The target was a cupin from Chloroflexota.

Target sequence: MNSPSRPRHKAQPSATQNPPLRSLLREGWNEVNVGASLRALRNQQGLSMRALAELSGLNVNTLSLIENNKISPSVSTLQRLAVALRVPITAFFEFGQEQRSVVYQRAGQRRRVAFDQGVLEDLGGGLSLHGGVPLMVSLDPGSTSGEERIVHTGLEFVYCLEGCLTYFISEDRYELNPGDSLLFEAHLPHRWGNFGSHPSRSLLILCPTDERDRPHERHFPSESLTRSASG

Starting binder: MSLRGQMLNHIAYAIREAEEDGGPQSRRNAAQLRRMYANVQRASDATLRRKRQEYQSKLSSILYYLVDRAEAKEQ

Nothing here was measured: all structures and outcomes came from a prediction model.

Candidate 1 combined Q56N and L59A in the binder's third helix. Both original residues packed against target Phe95, and Gln56 also hydrogen-bonded to the backbone of target Phe93 and Phe95. Predicted affinity was lower than for the starting design. The binder shifted, and its Leu3, Met7 and His10 also left Phe95, suggesting that the shorter side chains no longer held that ring in place.

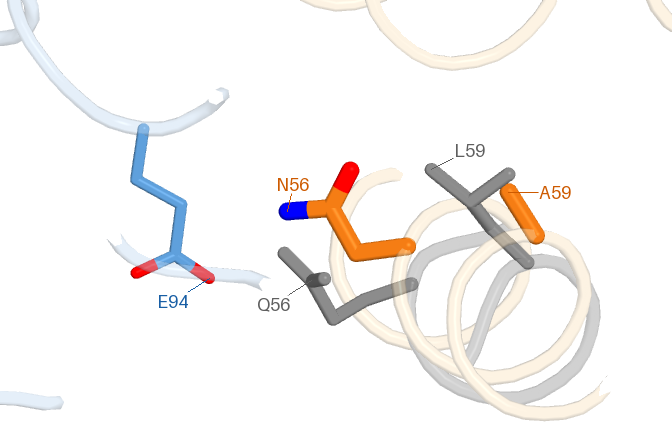
Q56N and L59A near target Glu94, with old side chains in gray, new ones in orange and target residues in blue. Here and below, any dashes link polar atoms that lie close in one sampled model; the description keeps to bonds found in a majority of the models.

Candidate 2 carried Y55Q and L59I, replacing two residues that rested on target Phe95. The modelled interface deteriorated. Neither replacement kept a steady contact, and binder Gln56 lost its bond to the Phe95 backbone. Polar glutamine and β-branched isoleucine probably covered the ring less well.

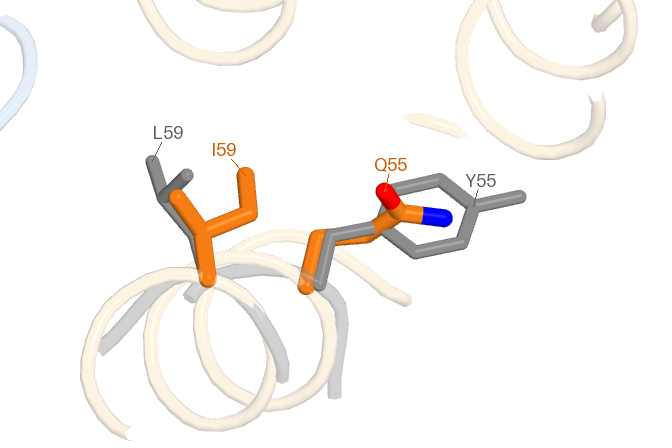
Y55Q and L59I, with the old binder laid onto the new pose.

Candidate 3 paired Y13E with E71H. Binder Tyr13 packed against target Val75, Leu78 and Phe93 and hydrogen-bonded to the backbone from Pro73 to Val75, whereas binder Glu71 only grazed target Gln79. By the model, this variant was far less likely to bind. It could not be placed reliably, plausibly because a charge had replaced a ring in a hydrophobic site.

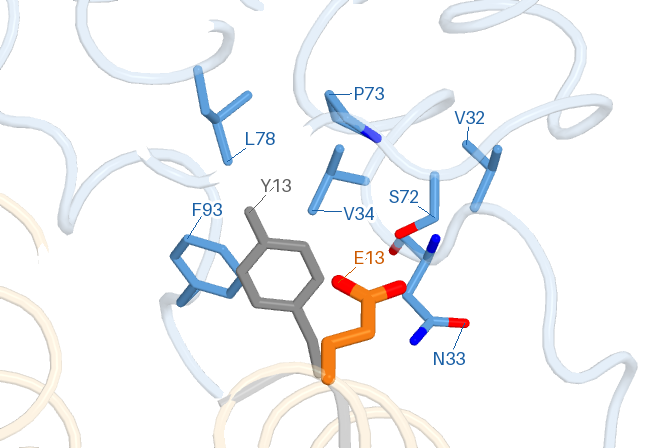
Y13E laid onto the earlier pose, near target Pro73, Leu78 and Phe93.

Candidate 4 introduced E20A at a first-helix position with no lasting target contact. The score was essentially unchanged, and the mutation was not kept. Alanine made no steady contact either, consistent with a position outside the interface.

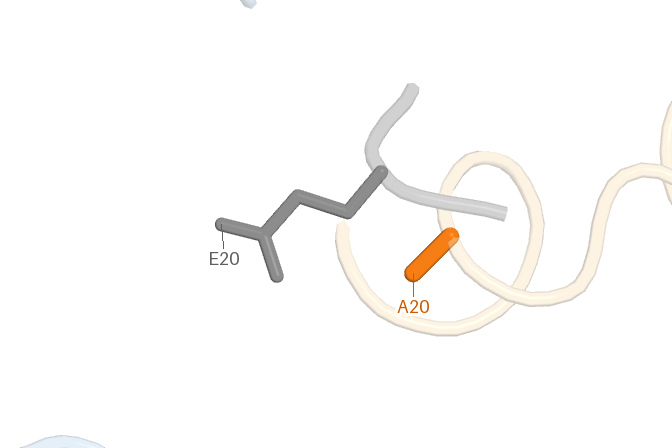
E20A, with no target residue close enough to be drawn.

Candidate 5 contained L63A and Y64R in the third helix, where Leu63 lay against target Phe93 and Tyr64 against target Ile89 and Thr90. Predicted affinity was much lower, and no dependable binding mode emerged. Shrinking one side chain and charging its neighbour probably left this largely nonpolar patch poorly covered.

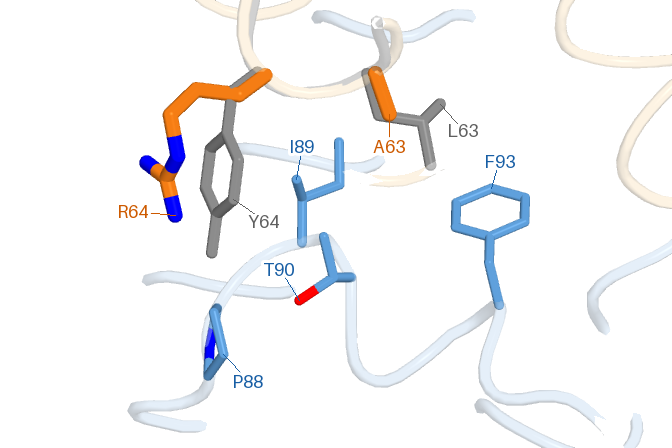
L63A and Y64R laid onto the earlier pose, near target Ile89, Thr90 and Phe93.

Candidate 6 joined Y13N to E74D. Tyr13 supplied the packing and backbone bonds described above, and binder Glu74 hydrogen-bonded to target Ser76. The variant was far inferior by the score, and its placement was uncertain. Like glutamate, asparagine probably could not replace the tyrosine's bulk and reach, although both substitutions had been accompanied by another mutation.

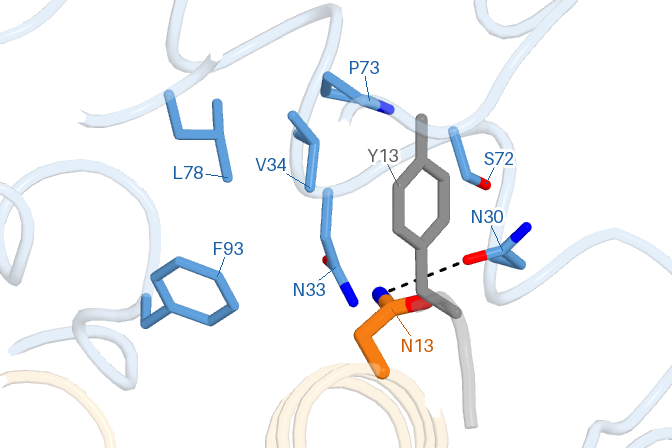
Y13N near target Pro73, Leu78 and Phe93.

Candidate 7 made Q6L and H10F in the first helix. Gln6 hydrogen-bonded to the backbone of target Gly96, and His10 packed against target Phe93 and Phe95. The modelled interface improved, and this design became the current lead. Phe10 touched both rings, Leu6 joined it on Phe95, and binder Leu8 gained contact with target Trp29. Added nonpolar packing apparently outweighed the lost hydrogen bond, though the credit could not be divided between the mutations.

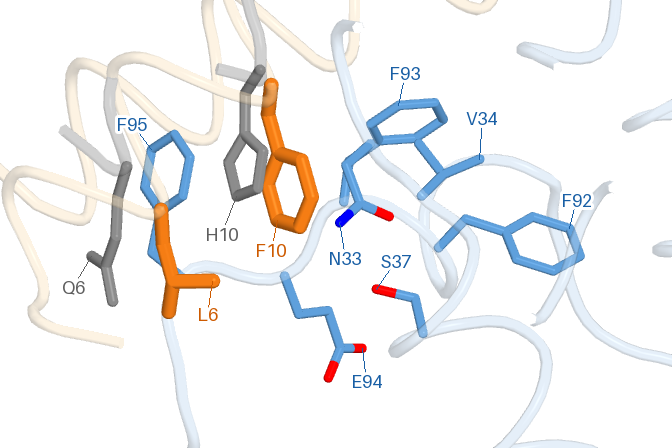
Q6L and H10F near target Phe93, Glu94 and Phe95.

Candidate 8 added L8F and L63E to the current lead, in which Leu8 touched target Trp29 and Leu63 touched target Phe93. The model rated it much less likely to bind and found no convincing arrangement. A carboxylate beside Phe93 was a plausible cause, but the larger residue at position 8 may also have interfered.

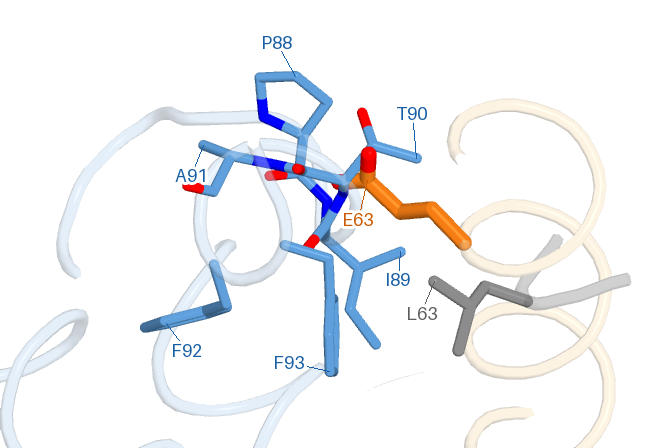
L63E laid onto the earlier pose, near target Ile89, Thr90 and Phe93.

Candidate 9 tested Y37W and L66Y. Tyr37, in the second helix, packed against target Leu24 and hydrogen-bonded to its backbone, while Leu66 rested on target Val75. Predicted affinity stayed about level, so the current lead was retained. Trp37 spanned target Leu24 and Leu25 but lacked the hydrogen bond, and Tyr66 scarcely reached Val75. Gains and losses may have cancelled.

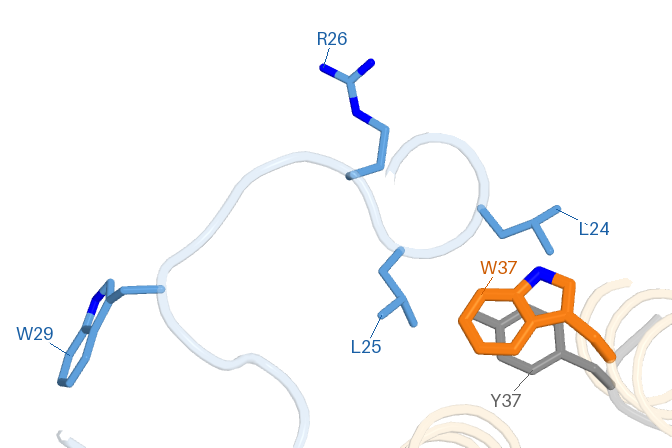
Y37W near target Leu24, Leu25, Arg26 and Trp29.

Candidate 10 combined Y55F and E71V. In the current lead, Tyr55 only brushed target Phe95, as Glu71 did target Gln79. The modelled interface deteriorated sharply, leaving no trustworthy placement. Such marginal contacts did not explain so large an effect.

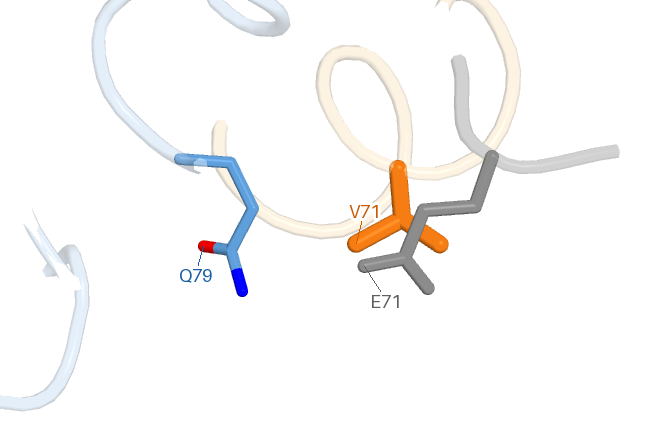
E71V laid onto the earlier pose, near target Gln79.

Candidate 11 placed S60P and E71Q in the third helix, where Ser60 lightly touched target Thr90 and Glu71 lay at the edge of target Gln79. It scored as inferior to the current lead. Pro60 packed on Thr90 and Gln71 remained peripheral. Proline lacks the amide hydrogen needed within a helix, which may have cost more than the new contact provided.

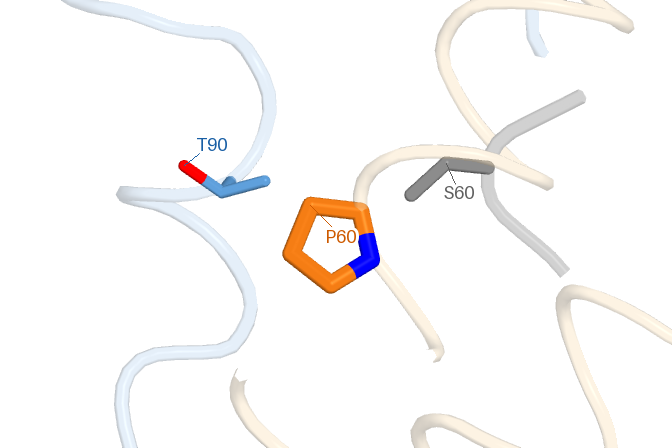
S60P near target Thr90.

Candidate 12 carried R16Q alone. Binder Arg16, in the first helix, formed a salt bridge with target Glu31, hydrogen-bonded to target Ser72 and packed against target Leu21 and the like-charged Arg8. Predicted affinity fell steeply. Of these contacts, Gln16 kept only Leu21, and the binder moved, pulling its Met7 and Phe10 off target Phe95. Arginine's charge and length therefore seemed to help fix the binder's orientation.

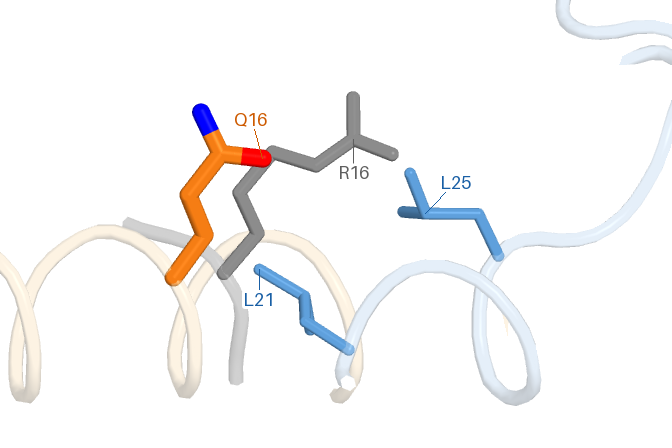
R16Q near target Leu21 and Leu25, with the old binder laid onto the new pose.

Candidate 13 paired L3F with E74N at opposite ends of the binder. Leu3 packed against target Phe95, and Glu74 hydrogen-bonded to target Ser76. The result was far inferior by the score, with no reliable docking. Phenylalanine may have crowded Phe95, or asparagine may have fallen short of Ser76, as aspartate might have in candidate 6.

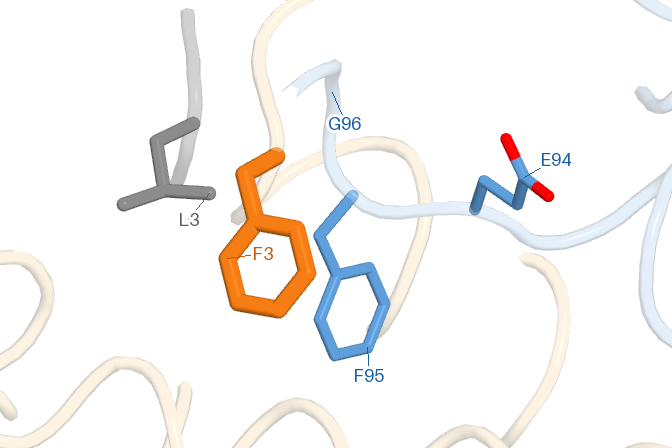
L3F laid onto the earlier pose, near target Glu94, Phe95 and Gly96.

Candidate 14 made the single mutation Q56H. Gln56 packed against target Phe95 and hydrogen-bonded to the backbone of target Phe93 and Phe95. By the model, the variant was more likely to bind, and it became the current lead. His56 gave up those bonds and packed on target Phe95 and Gly96, while binder Met1 replaced Leu8 on target Trp29. The flat imidazole ring probably fitted this loop better.

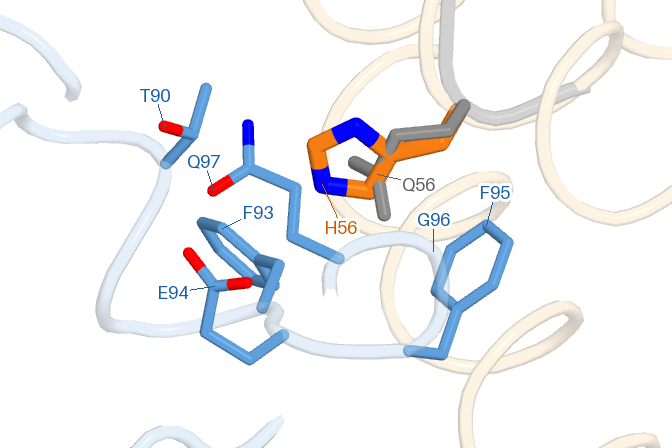
Q56H near target Phe93, Phe95 and Gly96, with the old binder laid onto the new pose.

Candidate 15 combined N29D with the reversion H56Q. Binder Asn29 had no persistent target contact, and His56 lay against target Phe95 and Gly96. Predicted affinity was far lower. The binder shifted, its Asp68 formed a salt bridge with target Arg212, its Glu74 left target Ser76, and Gln56 made no steady contact. Because Gln56 had engaged the target in earlier leads, Asp29 probably contributed, though its faint contact with target Leu225 did not explain how.

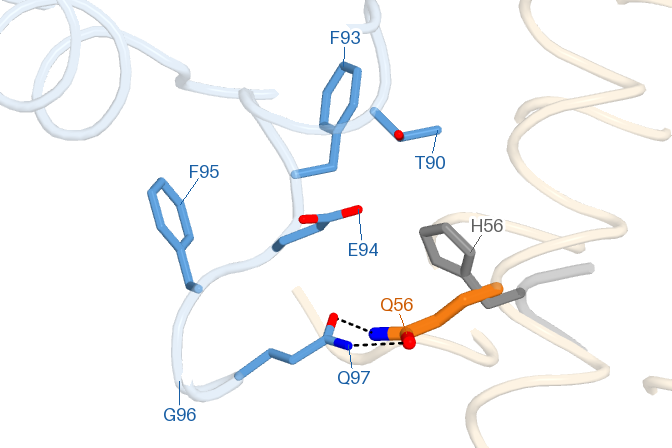
H56Q near target Phe93, Phe95 and Gly96.

The best design was candidate 14, which carried Q6L, H10F and Q56H. It was far superior to the starting binder by the score, and its interface was predicted with confidence.

Final binder: MSLRGLMLNFIAYAIREAEEDGGPQSRRNAAQLRRMYANVQRASDATLRRKRQEYHSKLSSILYYLVDRAEAKEQ

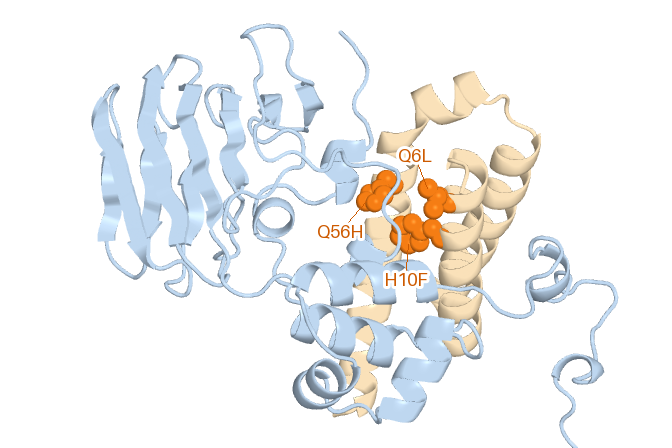
The whole final complex, with the target in pale blue, the binder in pale orange and side chains differing from the start as orange spheres.

Overall, the predictions favored close, largely nonpolar packing around target Phe93 and Phe95, supplied by binder Leu3, Leu6, Met7, Phe10, Tyr55, Leu59 and Leu63, with a histidine ring at position 56. Binder Tyr64 extended this surface to target Ile89 and Thr90. They also favored keeping polar groups on long side chains: binder Tyr13 for the target backbone from Pro73 to Val75, Arg16 for target Glu31 and Ser72, and possibly Glu74 for target Ser76. Binder position 20 tolerated alanine, and positions 37 and 66 jointly accepted larger aromatic residues without benefit.

The model disfavored removing Arg16 and, on the weaker evidence of paired mutations, small or charged residues at binder positions 13 and 63, arginine at 64, alanine or isoleucine at 59, and proline within the third helix.